# Reading a minibinder's interface with EACC1

A tryptophan on a strand is the landmark of this site on EACC1, effector-associated constant component 1 from an unclassified Streptomyces. Nearby lie a loop and a helix bearing valine, leucine and glutamate. Our binder has 90 residues. Every structure and outcome here comes from computation, and none from experiment.

The target, possibly one domain of the protein: MEIRFELLGSATDERDEDVESLHAWLAGDEGLRGQIRIEGVKKESPAGAMGSSIEVVLAVIGVSGALAQLPPLYAAWLTGRRRGRSARLTLNGLTPGQVERVLGALGPEATWQADLTGTQLTLTGLTAGQVTRVLAALPDPGQEHAGESGDA

The starting binder: SLNLLDMALKMESKEELEKEVKKQVDKIPPGASEKSKKRITKLLLQPIKNQAQNYVKERIEKGKMSRKELEKFVDKFDIDEMLDYYDSQQ

This is the structural model for those sequences.
């Protein structure tokens, strides 16, 4: 499972600094170490496009339950930002249940767009709150219902 | 790359749009149930209605939408309220 995080808008030093800040924030978290690999990747622009975008790539290398740590870490990172930026998330290797939960978490708002190709879901135009809801929808519900032992 | 709204604007009918979205959902591996595919299809279509309403509203305000064109969009996207909006702008 892989998550690619991009910030949208004009290619400015501030946008790229925000992406690098998120990368440093997540890469520095001890709770993610050994569970989610965090890389900052300079994205090659399409033919004829100006400059390069920087993206954060998160790859699950341990247990997928570690994804549950992402929403509070992202929220904590947001408290240091002057303003929210529109985001793009590219989610690779999704199960059908994850696709359903992610789309259900976003609701019918008019500002985001989806492109679904196989197990890849690209979500463009997300607010910070929508990113948080998407990240919260990735863990399997069984992890949140682990206390439901089935002894009833 | 094309978004779902751009694709939806090119479709001739609601049925064609739903078929195209279902075709994308059928590419989801592995082992998605038909119930899950139907729900994902519905969830992909939900934001398209609101996006189409905003698109149409802007074109009405700019005087770039005929009533005949609007009626096609209303049928395709279930945005009947835009008929009343169009009449209020005339």

Each variant is made from, and compared with, the best design so far, which we call the template.

## 1. Leu43Ala

Suppose we try Leu43Ala: does the binder hold its target more tightly or less? Less, by prediction. In the binder's third helix, Leu43 rests against target Glu100, Leu103 and Gly104. Alanine probably leaves that surface uncovered, and the variant cannot be placed reliably. The template stays.

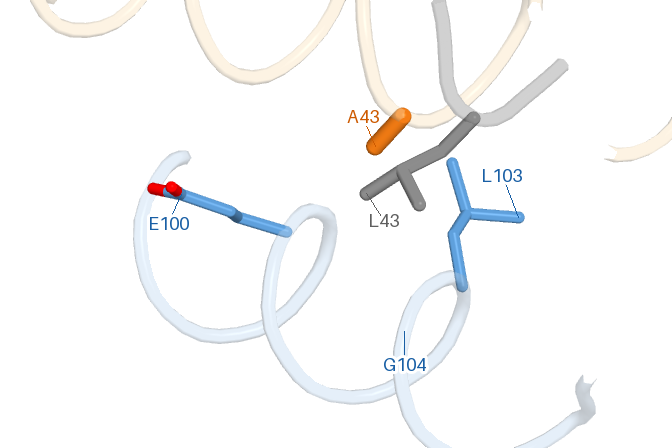
Leu43Ala beside Glu100, Leu103 and Gly104, with the old side chain gray, the new one orange and target residues blue. The close-ups each come from a single predicted structure, whose polar contacts are dashed; the text counts only contacts that most of the models share.

## 2. Pro47Glu

Would the Pro47Glu variant outdo the template? No, it is predicted to bind worse. Pro47, one turn along, lies against the target's Trp112. Glutamate may be unwelcome so near target Glu109, though the uncertain pose cannot confirm this. We keep proline.

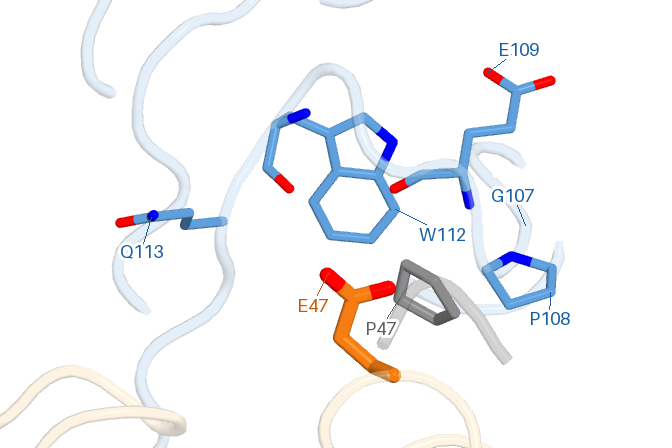
Pro47Glu with target Gly107, Pro108, Glu109, Trp112 and Gln113.

## 3. Leu2Met

Can you tell whether Leu2Met helps or hurts? It improves predicted binding. Both side chains, in the binder's opening loop, only graze target Asp115, so the contacts do not explain the gain. This variant becomes the template.

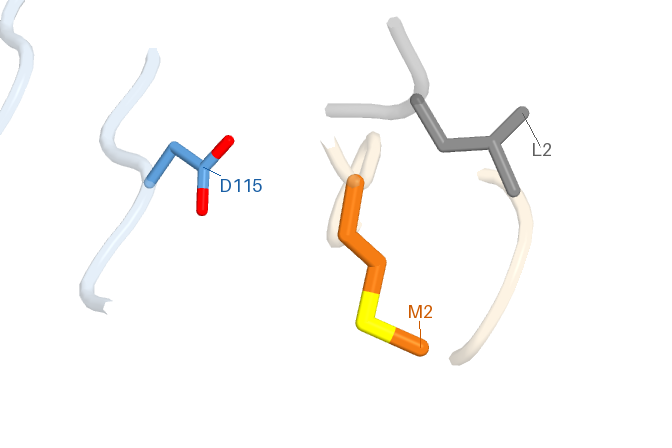
Leu2Met near target Asp115.

## 4. Ser1Ile/Asn50Met/Gln51Ile

Does Ser1Ile/Asn50Met/Gln51Ile weaken the binder? Yes, greatly, in the model. Terminal Ser1 only brushes target Asp115, but Asn50 and Gln51, in the third helix, hydrogen-bond to the backbone of target Pro108 and Trp112 respectively. Nonpolar side chains cannot make those bonds, a plausible reason why no dependable pose emerges. We keep none of the three.

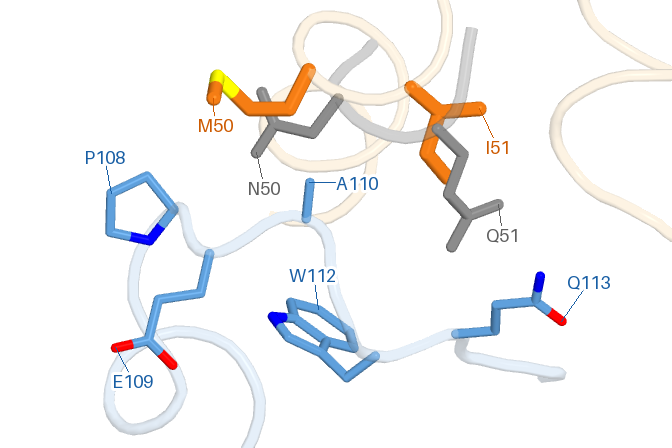
Asn50Met and Gln51Ile with target Pro108, Glu109, Ala110, Trp112 and Gln113.

## 5. Ser36Ala/Ile40Asn/Asn54Glu

With Ser36Ala/Ile40Asn/Asn54Glu, would binding strengthen? No, it is expected to weaken. Along the third helix, Ser36 hydrogen-bonds to target Glu100, Ile40 covers Val99 and Glu100, and Asn54 skims Ala110. The variant gives up a hydroxyl and a hydrophobic side chain together, and its placement is doubtful, so we cannot divide the blame. The template stands.

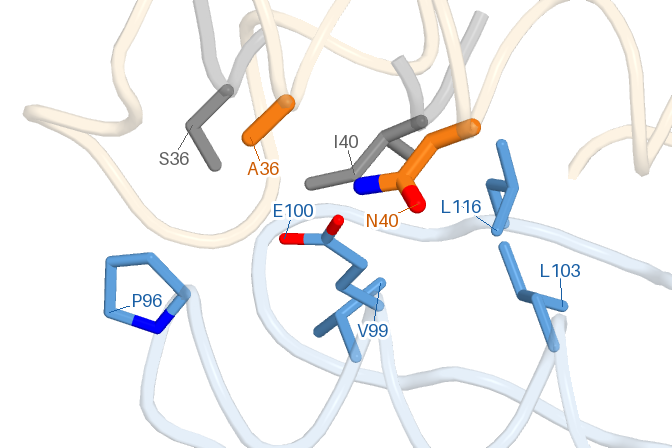
Ile40Asn and Ser36Ala with target Pro96, Val99, Glu100, Leu103 and Leu116.

## 6. Asn50Met

What is Asn50Met alone likely to do? Diminish binding, says the prediction, so we discard it. Asn50 touches target Ala110 and bonds to the Pro108 backbone, and losing its amide probably explains the unsettled pose. The drop is smaller than in variant 4, suggesting that Ser1Ile, Gln51Ile or both add harm there.

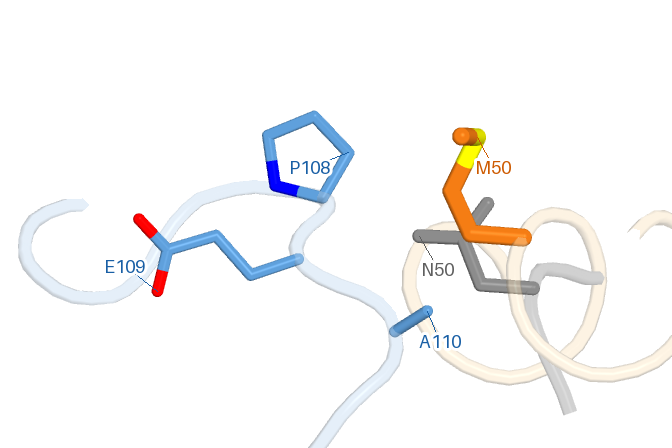
Asn50Met with target Pro108, Glu109 and Ala110.

## 7. Leu44Gln

Would Leu44Gln tighten or loosen the binder's grip? The prediction loosens it greatly. From the third helix, Leu44 meets target Leu103 and Leu116. An amide between those leucines would presumably shed water without finding a hydrogen-bond partner. The model offers no trustworthy complex, and leucine stays.

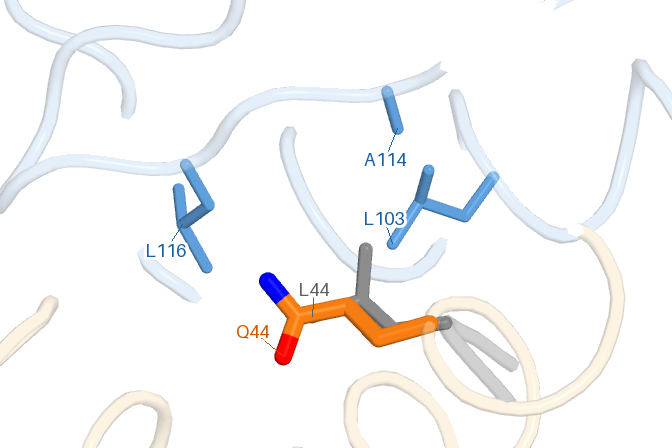
Leu44Gln, laid onto the earlier design's pose, with target Leu103, Ala114 and Leu116.

## 8. Ser1Asp

How would Ser1Asp compare with the template? It is computed to bind worse and is dropped. The binder's first residue has only glancing contact with target Asp115. Repulsion between two aspartates is conceivable, but with the new pose in doubt, that remains a guess.

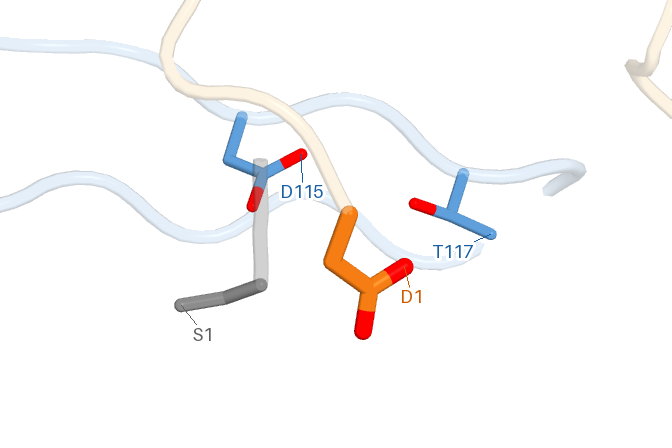
Ser1Asp, laid onto the earlier design's pose, with target Asp115 and Thr117.

## 9. Leu4Met/Val25Ala/Ile40Val

Does Leu4Met/Val25Ala/Ile40Val improve binding or worsen it? The prediction worsens sharply. These sit one in each of the first three helices: Leu4 against target Ala114, Val25 just reaching Leu116, and Ile40 over Val99 and Glu100. All remain nonpolar, but two shrink, perhaps loosening the fit. No clear pose survives, and the template holds.

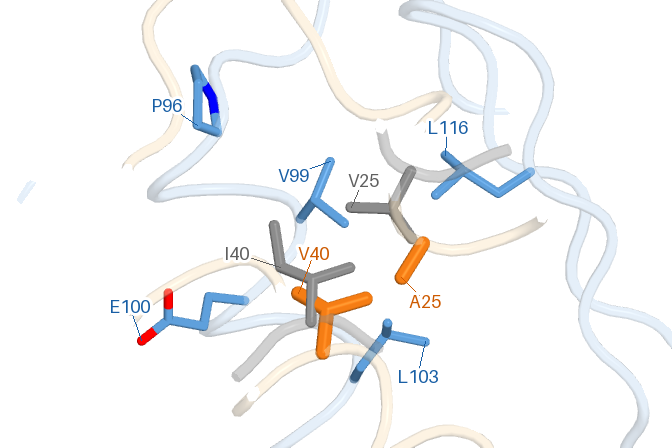
Ile40Val and Val25Ala with target Pro96, Val99, Glu100, Leu103 and Leu116.

## 10. Ile40Asn

Does Ile40Asn by itself make a weaker binder? Yes, far weaker as modelled, with no secure placement. Ile40 shields target Val99 and touches Glu100, a job that seems to need a hydrocarbon side chain. Variant 5 contains this replacement yet suffers less, which the contacts leave unexplained. We retain isoleucine.

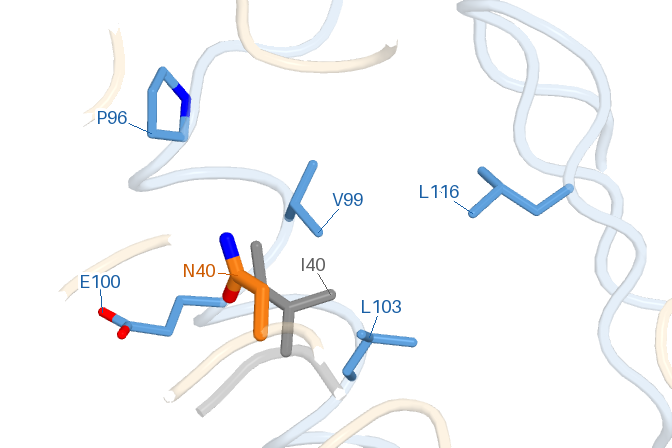
Ile40Asn with target Pro96, Val99, Glu100, Leu103 and Leu116.

## 11. Lys27Arg/Ile28Leu/Ala32Ile

If the binder carried Lys27Arg/Ile28Leu/Ala32Ile, would it bind more strongly? No, predicted binding stays about the same. In the second helix, residue 27 still skims target Gly118, and residue 28 still meets Pro96 and Leu116. In the following loop, residue 32 still touches Pro96. Similar chemistry keeps the same partners, and the template is unchanged.

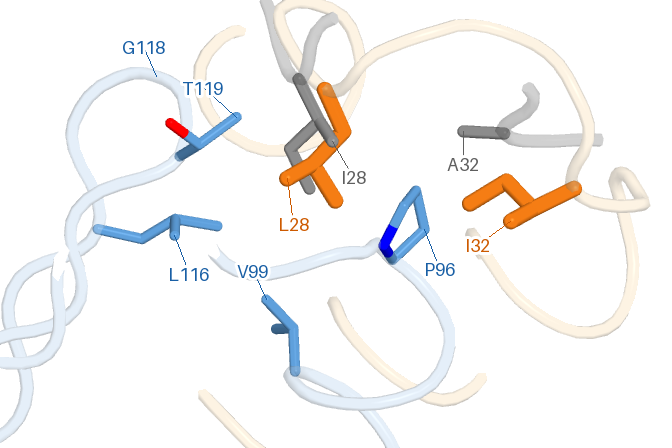
Ile28Leu and Ala32Ile with target Pro96, Val99, Leu116, Gly118 and Thr119.

## 12. Asn3Ile/Leu4Ala/Gln46Ala

What should we expect from Asn3Ile/Leu4Ala/Gln46Ala? A large loss of predicted binding. Asn3, in the opening loop, grazes target Gln113, Leu4 leans on Ala114, and third-helix Gln46 meets Pro108. Two alanines may remove useful surface, but the unreliable pose singles out neither. All three are discarded.

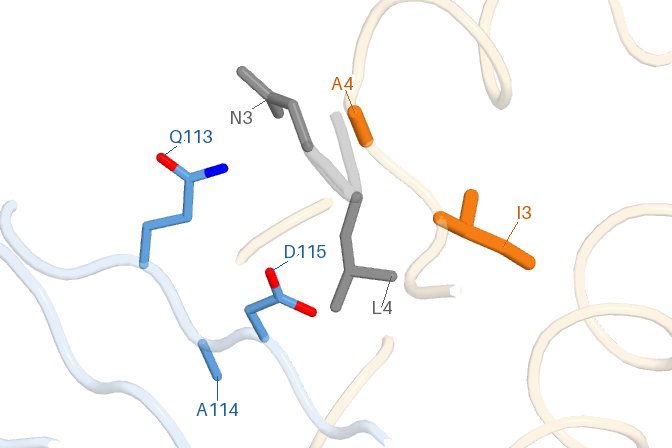
Leu4Ala and Asn3Ile with target Gln113, Ala114 and Asp115.

## 13. Pro29His/Ala32Leu/Leu43Met

Which way would Pro29His/Ala32Leu/Leu43Met move binding? Steeply down, the model predicts. In a binder loop, Pro29 touches target Gly118 and Thr119, and Ala32 touches Pro96, while Leu43 lies on the target helix. Reshaping both areas leaves no convincing pose and no identifiable culprit. We keep the template.

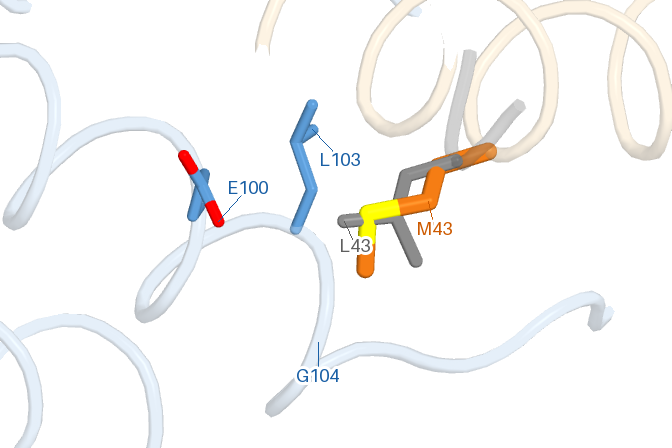
Leu43Met with target Glu100, Leu103 and Gly104.

## 14. Leu43Phe

Would Leu43Phe beat the template? No, its computed binding is worse and its pose uncertain. Alanine also loses here, so the surface formed by target Glu100, Leu103 and Gly104 appears to favor leucine's size and shape over greasiness alone. Leu43 stays.

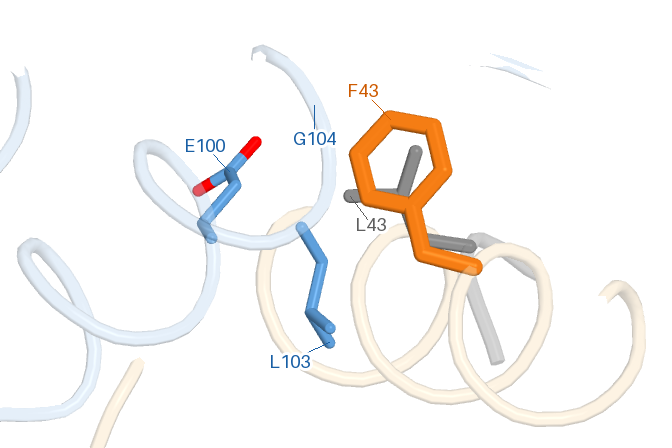
Leu43Phe with target Glu100, Leu103 and Gly104.

## 15. Ile28Phe/Ser36Arg/Pro47Gln

Does Ile28Phe/Ser36Arg/Pro47Gln help or hurt? It improves predicted binding and becomes the template. Binder residue 28 keeps target Leu116 and trades Pro96 for Val99. Where serine has a hydrogen bond to Glu100, Arg36 forms salt bridges with Glu100, Glu148 and Asp151 and lies along Pro96 and Gly97. Gln47 keeps the Trp112 contact and hydrogen-bonds to the Glu109 backbone, so a neutral amide may suit this spot better than the glutamate of variant 2.

Elsewhere, the backbone of binder Ser33 bonds to Asp151 and Asn54 settles against Ala110, while Gln46 leaves Pro108. No single replacement can claim the gain.

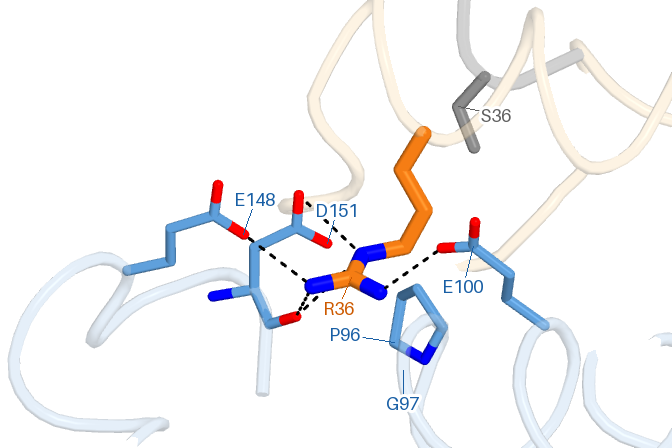
Ser36Arg with target Pro96, Gly97, Glu100, Glu148 and Asp151.

## 16. Leu44Glu

Does Leu44Glu weaken binding? Yes, severely, by prediction. Leu44 now rests on target Leu103, where burying a charge would be costly. As with glutamine, no credible pose results, which points to a need for a nonpolar side chain. We keep leucine.

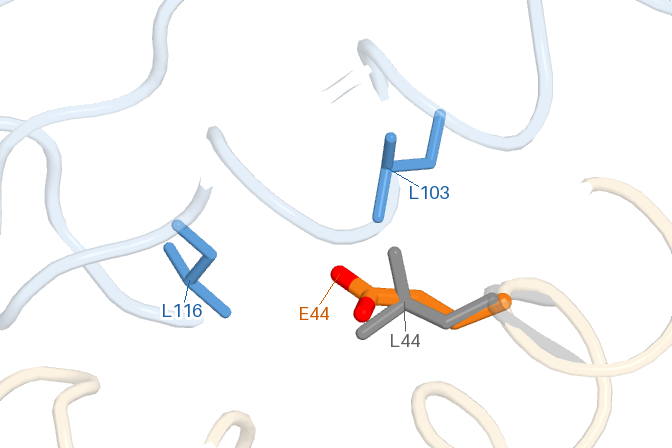
Leu44Glu, laid onto the earlier design's pose, with target Leu103 and Leu116.

## 17. Pro29Leu

With Pro29Leu, would binding get stronger? Yes, much stronger in the model. In the loop after the binder's second helix, proline touches target Thr119, whereas leucine reaches Pro96 and Val99. Covering that nonpolar patch probably drives the gain, and this time the replacement stands alone. It enters the template.

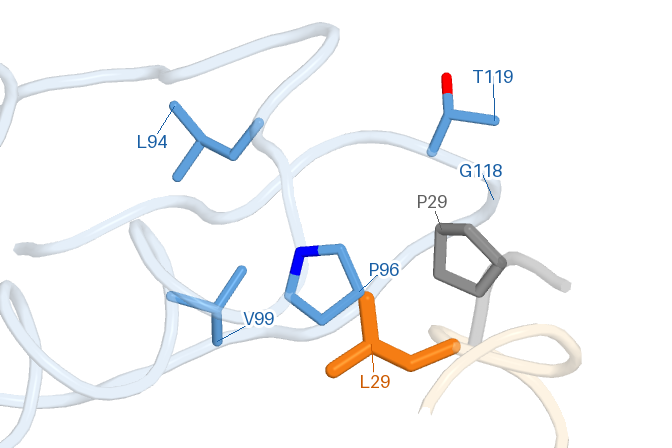
Pro29Leu with target Leu94, Pro96, Val99, Gly118 and Thr119.

## 18. Met2Phe/Leu29Glu/Ala32Val

What is Met2Phe/Leu29Glu/Ala32Val likely to do? Greatly reduce predicted binding. Binder residue 2, formerly grazing target Asp115, gains a backbone-to-backbone hydrogen bond with Leu116, and residue 32 stays on Pro96. But Glu29 gives up Pro96 and Val99 and finds no lasting partner. Binder Asn3 also loses its bond to Gln113, and Phe28 loses Gln120 and Leu121. Removing Leu29 is the likeliest cause, though it is not isolated. The template stays.

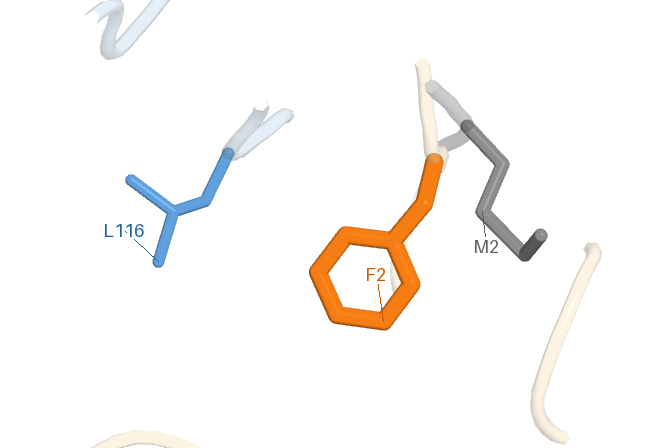
Met2Phe with target Leu116, the old binder laid onto the new pose.

## What the target wants

The best design is variant 17, carrying Leu2Met/Ile28Phe/Pro29Leu/Ser36Arg/Pro47Gln. It is predicted to bind far better than the start, with a confidently modelled interface.

Its sequence: SMNLLDMALKMESKEELEKEVKKQVDKFLPGASEKRKKRITKLLLQQIKNQAQNYVKERIEKGKMSRKELEKFVDKFDIDEMLDYYDSQQ

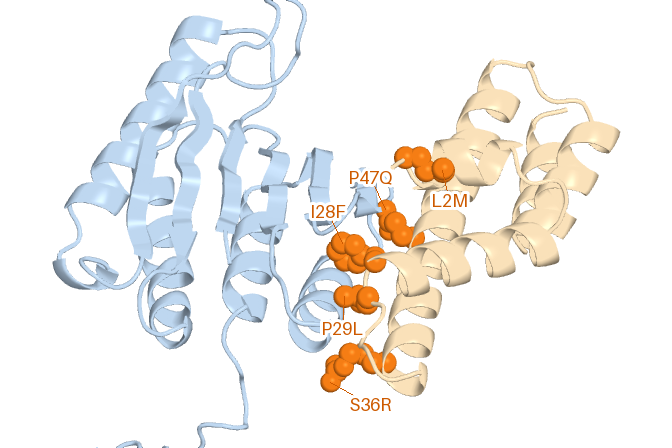
The final complex, with the target pale blue, the binder pale orange and side chains that differ from the start as orange spheres.

The predictions favor a hydrophobic center: binder Leu29 over target Pro96 and Val99, Ile40 on Val99, and Leu43 and Leu44 on Leu103. Phe28 extends this cover to Leu116 and the stretch from Gly118 to Leu121, while Leu4 rests on Ala114.

Around that center, they favor polar partners. Binder Arg36 and Arg39 pair with target Glu100, although Arg36's bridges to Glu148 and Asp151 do not persist in the final model. The amides of Gln47, Asn50 and Gln51 hydrogen-bond to the target backbone at Pro108, Glu109 and Trp112. Of these three, only Asn50 is tested by replacing it alone, and the benefits of Phe28, Arg36 and Gln47 are seen only together.

The predictions argue against polar side chains at binder positions 40 and 44, alanine or phenylalanine at 43, methionine at 50, and acids at 1, 47 and probably 29.